# A nanobody against a PadR-family regulator

The target was a putative PadR-family transcriptional regulator from Alcaligenaceae, and the binder was a 126-residue nanobody.

Target sequence: MKADKHHHHHHHRGGRGHRRHDDQFTRGRKFSSEDLQLMLLALLEIQPSHGYELVKELDTRSGGYWKPSPGMVYPALTYIHEIGYASVSVHSNKKSYVLLPEGQEYLNEHREQADELLAMLVHLANKMKYIQGAMAADSDAPDQSGWLPEFLAARLALKRALLLKSAADVSEQKRIIAILNAAIEQIRQV

Starting design: EVQLLESGGGLVQAGDSLRLSCAASGRTDDIWFMGWFRQAPGKEREFVAAIAWYEDDTYYADSVKGRFTISRDNAKNTVYLQMNSLKPEDTAIYYCAATNEDIDSGVPEAAKYTYWGQGTQVTVSS

Predicted starting complex, target first:
Amino acid sequence: MKADKHHHHHHHRGGRGHRRHDDQFTRGRKFSSEDLQLMLLALLEIQPSHGYELVKELDTRSGGYWKPSPGMVYPALTYIHEIGYASVSVHSNKKSYVLLPEGQEYLNEHREQADELLAMLVHLANKMKYIQGAMAADSDAPDQSGWLPEFLAARLALKRALLLKSAADVSEQKRIIAILNAAIEQIRQV
Amino acid sequence: EVQLLESGGGLVQAGDSLRLSCAASGRTDDIWFMGWFRQAPGKEREFVAAIAWYEDDTYYADSVKGRFTISRDNAKNTVYLQMNSLKPEDTAIYYCAATNEDIDSGVPEAAKYTYWGQGTQVTVSS
């Protein structure tokens, strides 16, 4: 964080004022057991499903960026069955779950929360898809630059790091700006 | 991650039985399948048997169907391979394997398994 005095050119790198893309999921928030149960009930409302299909559907809706473990999903389905919210039958040595009226009623009573949880998965997927697209665009540029491969890798890594800071508060933005300005100053030295 | 520890290998005569065990530890709630592969000297590793960790699905290589039985005890995080009517052709190092992916169509494919034990030797004499 030490600034060199070799060069003091003004630089117009302001804080990046993108919308906050971070939500509670991207800050390390974990789904509760109840959250997972509501999501599973909502998926069963759409159609009867096997446990592996429910895991896959949550993975798909999150774009692959949140995949609950089978050790999370299967005990939750067992509980949902035990309390009478879903029935279970065995097809081809796999359990199939069907939403029951009591489960439908519970889901309806918590509809806003269930809808919010499913929307959060889609939001995560869209955020990560956006980040991945930005990374791909950068990798297409390096073949025309004449820079060493190591430079191109470093530039991409910097871009990725900045994209992950899209929800940074003012204090964090100032810290990042100081880092960038110091680097710019050092690069400009002759 | 997941650590796998095999036991139960040894030297037996043709027609004998052996029971292999594989204990899993670490982050075992990610396991989808556990199973066994084997590698005889000078041969490629081949699939033996696998079991779904939370379903009743079992899978066997044709060469062992009817002689080997795979089972699990989720409370002990352990999979077992009961090997009956052993033949000299069953001589190999037996590796326990586990995967953290749903590999429904790829269960016999070793490349689909993320975690591997160190192996236990099974030798069947003529």

All structures and binding effects here were computed, and none was measured. Residues are numbered sequentially along each chain, not by an antibody scheme.

The starting design sat on the target through CDR1 and CDR2. In CDR1, D29 formed a backbone-to-backbone hydrogen bond with target G71, and W32 rested on target Y52, V55 and P70. In CDR2, Y54 covered target P70, G71 and Y74, while E55, D56 and D57 met target Y74 and the N93–K95 stretch. A script chose the mutations, applying each set to the best design so far, called the working design.

## The helical patch and the base of CDR3

With Y54E in place, the target was predicted to be engaged far worse than by the starting design. The tyrosine ring had lain across target P70, G71 and Y74, whereas the mutant had no reliable pose. A charged, flexible glutamate probably could not replace a flat ring on this uncharged helical surface.

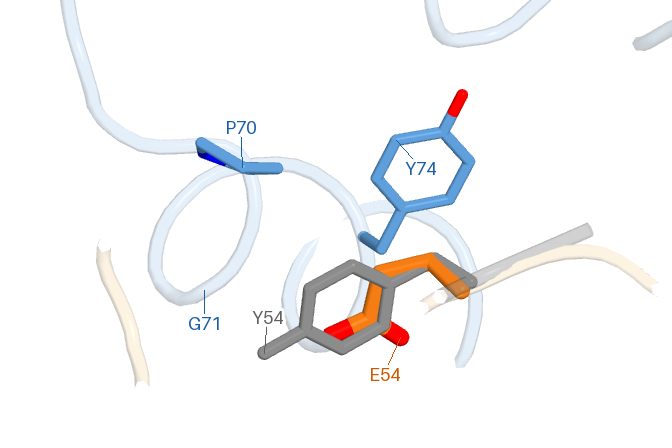
Y54E laid onto the earlier pose, with the old side chain gray, the new one orange and target P70, G71 and Y74 blue. Throughout, dashed lines are the polar contacts of just the one model drawn; the text goes by what most predictions agree on, which may be fewer bonds.

Predicted affinity following T99S turned out higher. Neither threonine nor serine at the base of CDR3 touched the target consistently, so the contacts did not explain the gain. T99S entered the working design.

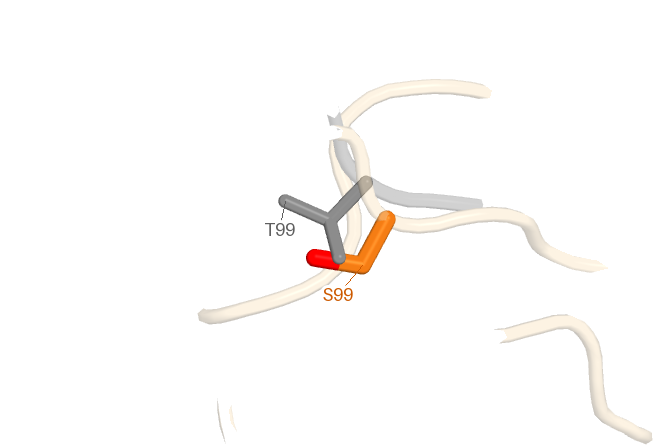
T99S, with no target residue near enough to draw.

## CDR1 and the CDR2 loop

Carrying D29R, W32F, D56G and D57E, the binder was predicted to bind far worse than the working design, and it could not be placed with confidence. The original residues had reached target G71, the Y52/V55/P70 surface, N93 and K94, respectively. A smaller ring at 32 or a looser backbone at 56 may have contributed, but no mutation could be singled out.

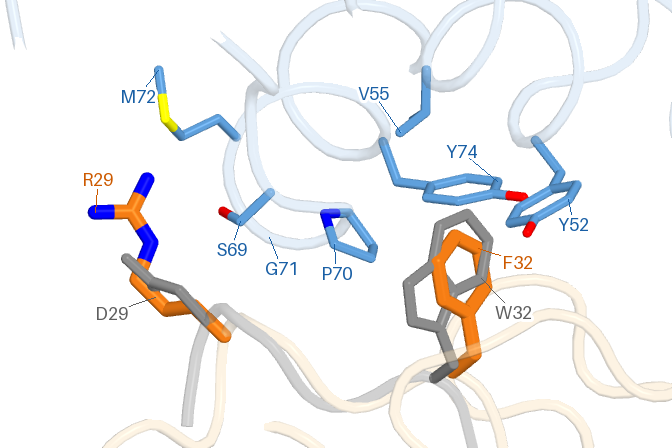
W32F and D29R near target Y52, V55, P70, G71 and Y74.

With E55Y and D102L in place, modelled engagement was weaker than for the working design. E55 had hydrogen-bonded to target Y74 and the backbone of target K95; tyrosine kept only the packing against target K94. In CDR3, L102 settled against target Y52 and K56, where aspartate had merely grazed Y52, and binder D104 gained a salt bridge to target K56. The lost hydrogen bonds may have outweighed these additions.

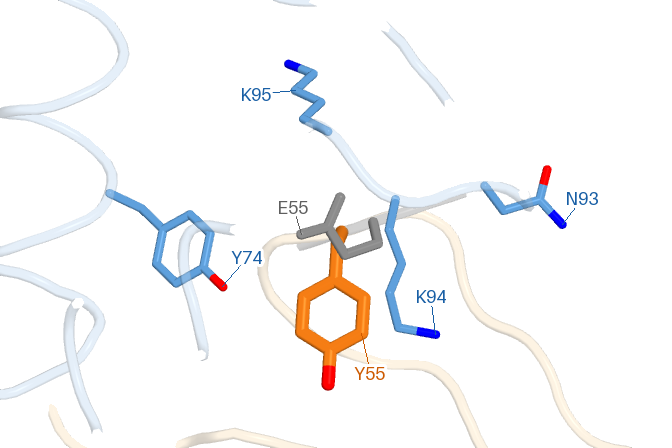
E55Y beside target Y74, N93, K94 and K95.

Computed affinity following Y54T and D57E fell sharply, and no dependable pose emerged. Threonine was probably too small to cover target P70, G71 and Y74. Glutamate kept the charge that had paired D57 with target K94, but on a longer side chain, and its own effect was not isolated.

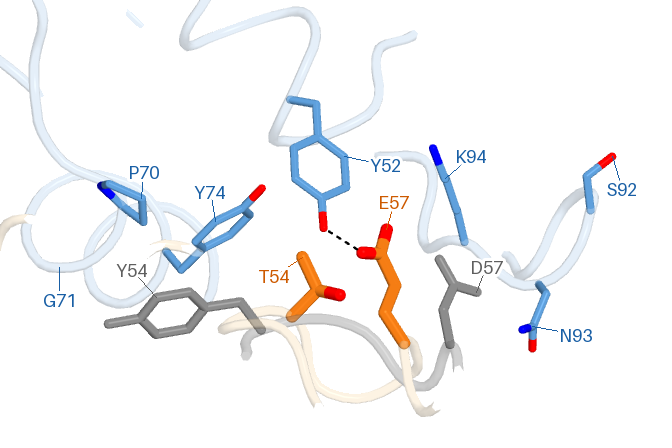
Y54T and D57E near target P70, G71, Y74, N93 and K94.

## The far end of CDR3 and the edge of CDR2

Carrying A111S, the binder was expected to bind about as well as the working design. Neither residue made lasting contact with the target, consistent with an added hydroxyl mattering little here. The mutation was not kept.

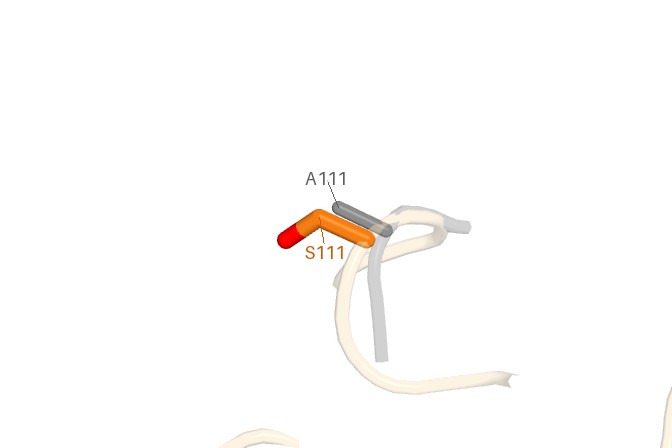
A111S, with no target residue close enough to show.

With D57S and Y113W in place, the target was predicted to be engaged better than by the working design. Position 57 exchanged its salt bridge to target K94 for a hydrogen bond to the backbone of target N93, while binder D56 lost its own backbone bond to N93. Binder D29 now packed against target G71, and binder D104 against target K94. Position 113 had no stable target contact before or after, but its share of the gain could not be separated. Both mutations were carried forward.

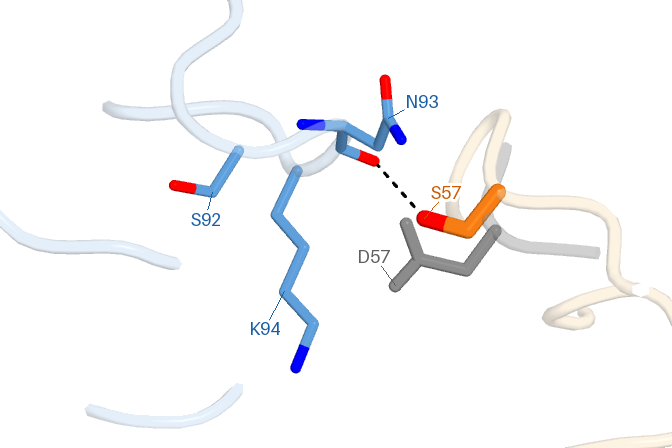
D57S beside target S92, N93 and K94.

## Around target G71 and N93

Predicted affinity following D29F turned out lower. Phenylalanine preserved both the backbone hydrogen bond and the packing at target G71, so the ring found no new partner. Elsewhere, binder Y54 and E55 gained contacts with target K95, and binder I103 with target Y52, but binder D104 lost its packing and salt bridge with target K94. The cost may therefore have been indirect.

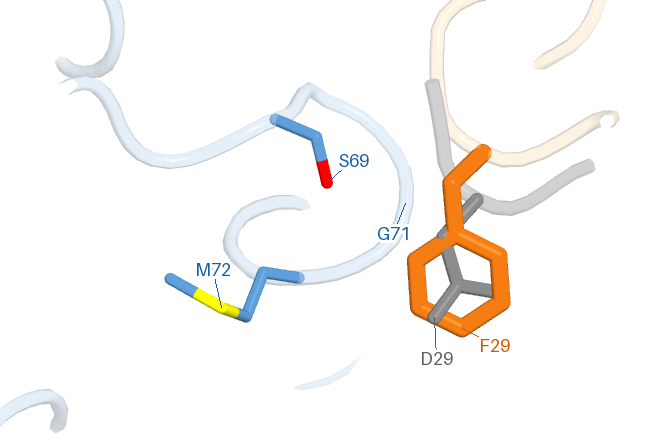
D29F beside target S69, G71 and M72.

Carrying Y54W, the binder was predicted to bind much like the working design. Tryptophan covered target P70, G71 and Y74 and extended to P75. This suggested that a broad aromatic face mattered more than the tyrosine hydroxyl. The extra reach brought no clear benefit, and tyrosine stayed.

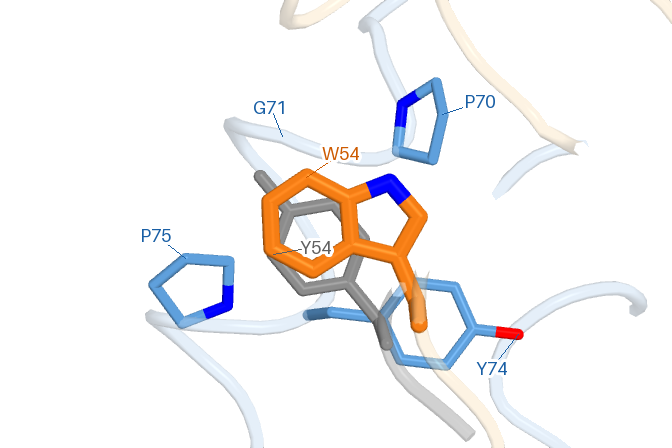
Y54W against target P70, G71, Y74 and P75.

With D56A and S57N in place, computed engagement was poorer than for the working design. D56 had only brushed target N93 and K95, and alanine held no regular contact. Asparagine at 57 kept the hydrogen bond to the target N93 backbone and added packing there. These small shifts did not readily explain the decline.

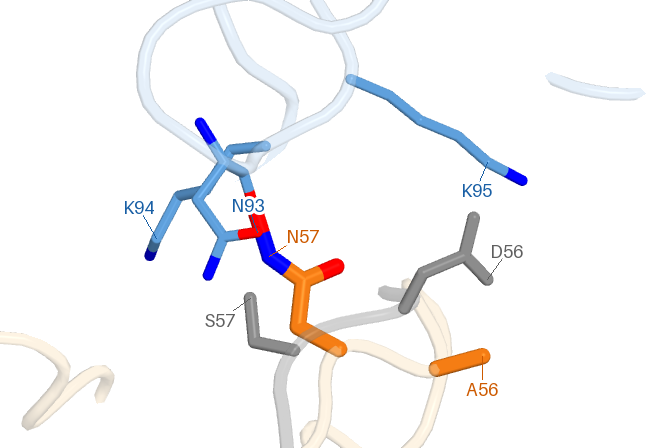
S57N and D56A near target N93, K94 and K95.

Modelled affinity following Y54H was lower. Histidine still lay against target P70 and Y74 but no longer reached G71. Its smaller, more polar ring probably covered the patch less well than tyrosine or tryptophan.

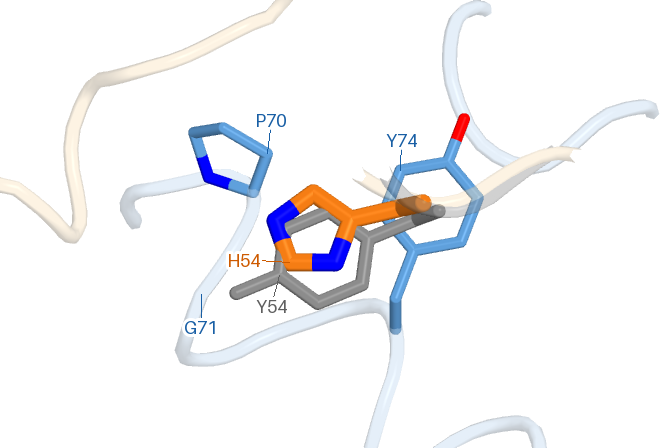
Y54H beside target P70, G71 and Y74.

Carrying Y54N and S57V, the binder was predicted to bind far worse than the working design, with no trustworthy pose. Asparagine offered no ring for target P70, G71 and Y74, and valine had no hydroxyl to offer the target N93 backbone. Either change could have been responsible, though the result matched the other designs lacking a ring at 54.

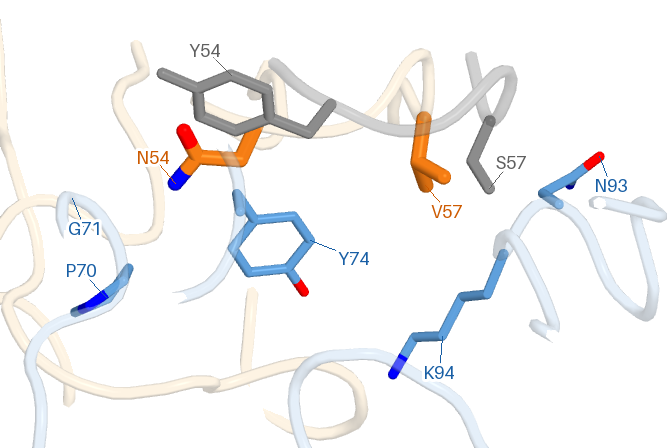
Y54N and S57V near target P70, G71, Y74, N93 and K94.

## Between target Y74 and the lysines

With E55K and S57G in place, predicted engagement was much weaker than for the working design, and the binder's placement became uncertain. Lysine put a positive charge beside target K94 and K95, where glutamate had accepted hydrogen bonds. Repulsion was a plausible cause, although glycine also removed the serine side chain near target N93.

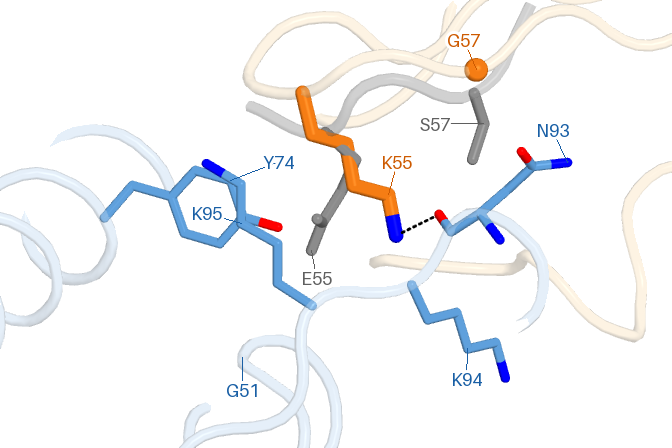
E55K and S57G near target Y74, N93, K94 and K95.

Computed affinity following E55I dropped steeply, leaving no reliable pose. This mutation isolated position 55. Isoleucine's side chain could neither hydrogen-bond to target Y74 and the K95 backbone nor complement the nearby positive charge, suggesting that the site needed glutamate's polar end.

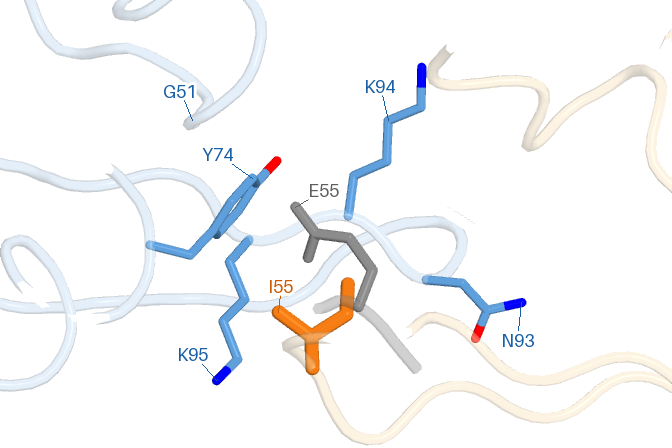
E55I beside target Y74, N93, K94 and K95.

Carrying E55V and D104W, the binder was expected to bind far worse than the working design and had no convincing pose. Valine removed the carboxylate at 55, and tryptophan removed the one at 104 that had paired with target K94. Given the isoleucine result, the valine alone might have been enough.

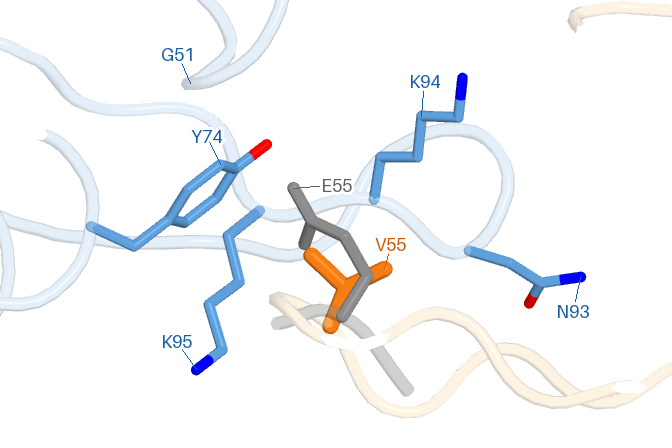
E55V laid onto the earlier pose, near target Y74, K94 and K95.

## The helical patch and the CDR2 and CDR3 loops

With Y54E in place, now alongside T99S, D57S and Y113W, the target was predicted to be engaged far worse than by the working design. Again no credible pose replaced the one with tyrosine on target P70, G71 and Y74. The accumulated mutations apparently could not make up for the ring.

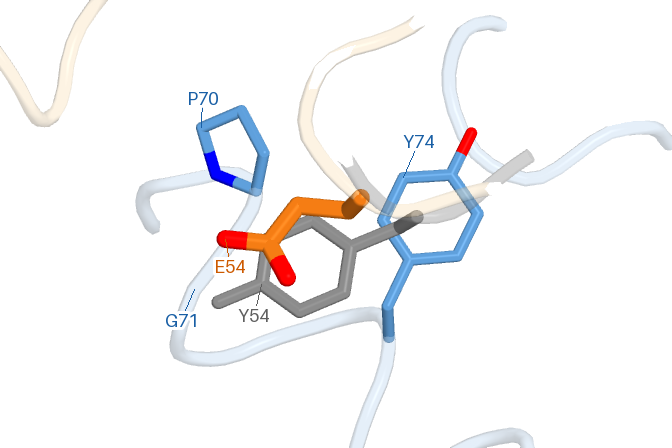
Y54E beside target P70, G71 and Y74.

Predicted affinity following S57D, T58I, N100D and D102Y turned out higher, and the pose shifted. The restored D57 traded serine's hydrogen bond to target N93 for a salt bridge with target K94. Position 102, which had been paired with K94 in the working design, now packed its tyrosine against target Y52, and binder D104 also let go of K94. Positions 58 and 100 made no persistent target contact before or after. Handing the lysine to CDR2 while CDR3 covered an aromatic surface may have helped, but no single mutation could be credited. All four were kept.

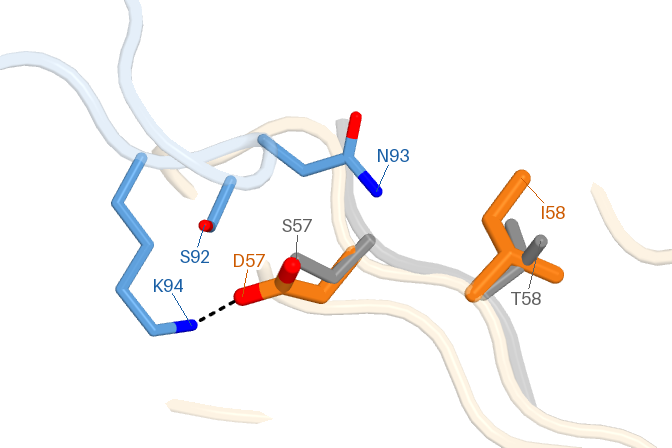
S57D and T58I near target S92, N93 and K94, with the old binder laid onto the new pose.

## What the target wants from a binder

That design was the best overall, with a confidently modelled interface and predicted binding far better than at the start. It carried T58I, T99S, N100D, D102Y and Y113W, with position 57 back at aspartate.

Final design: EVQLLESGGGLVQAGDSLRLSCAASGRTDDIWFMGWFRQAPGKEREFVAAIAWYEDDIYYADSVKGRFTISRDNAKNTVYLQMNSLKPEDTAIYYCAASDEYIDSGVPEAAKWTYWGQGTQVTVSS

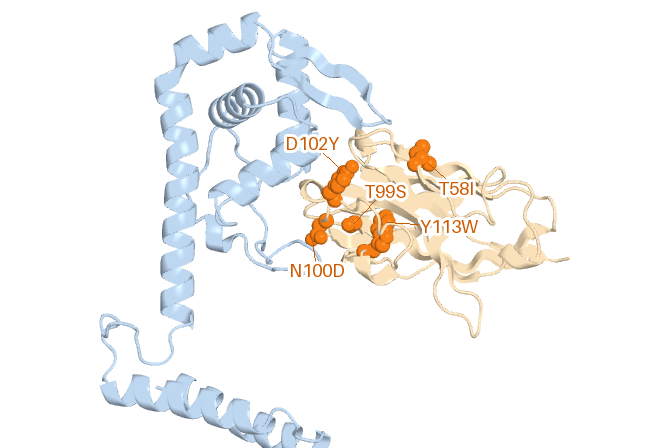
The final complex, with the target pale blue, the binder pale orange and side chains that differ from the start as orange spheres.

The predictions favored aromatic cover on the target's helices and acidic residues toward its lysines. Binder position 54 needed a large ring, tyrosine or tryptophan, over target P70, G71 and Y74. Position 55 favored glutamate, hydrogen-bonded to target Y74 and the K95 backbone. In the final design, W32 lay on target Y52, V55, P70 and Y74, Y102 joined it at Y52, and D29 held G71 through its backbone, although neither W32 nor Y102 was tested alone.

Position 57 was compatible with aspartate paired to target K94 or serine bonded to the target N93 backbone. Serine at 99 was favored without any steady contact.

The predictions argued against histidine or non-aromatic residues at 54, hydrophobic or positive replacements at 55, and phenylalanine at 29. Extra contacts alone did not ensure better predicted binding.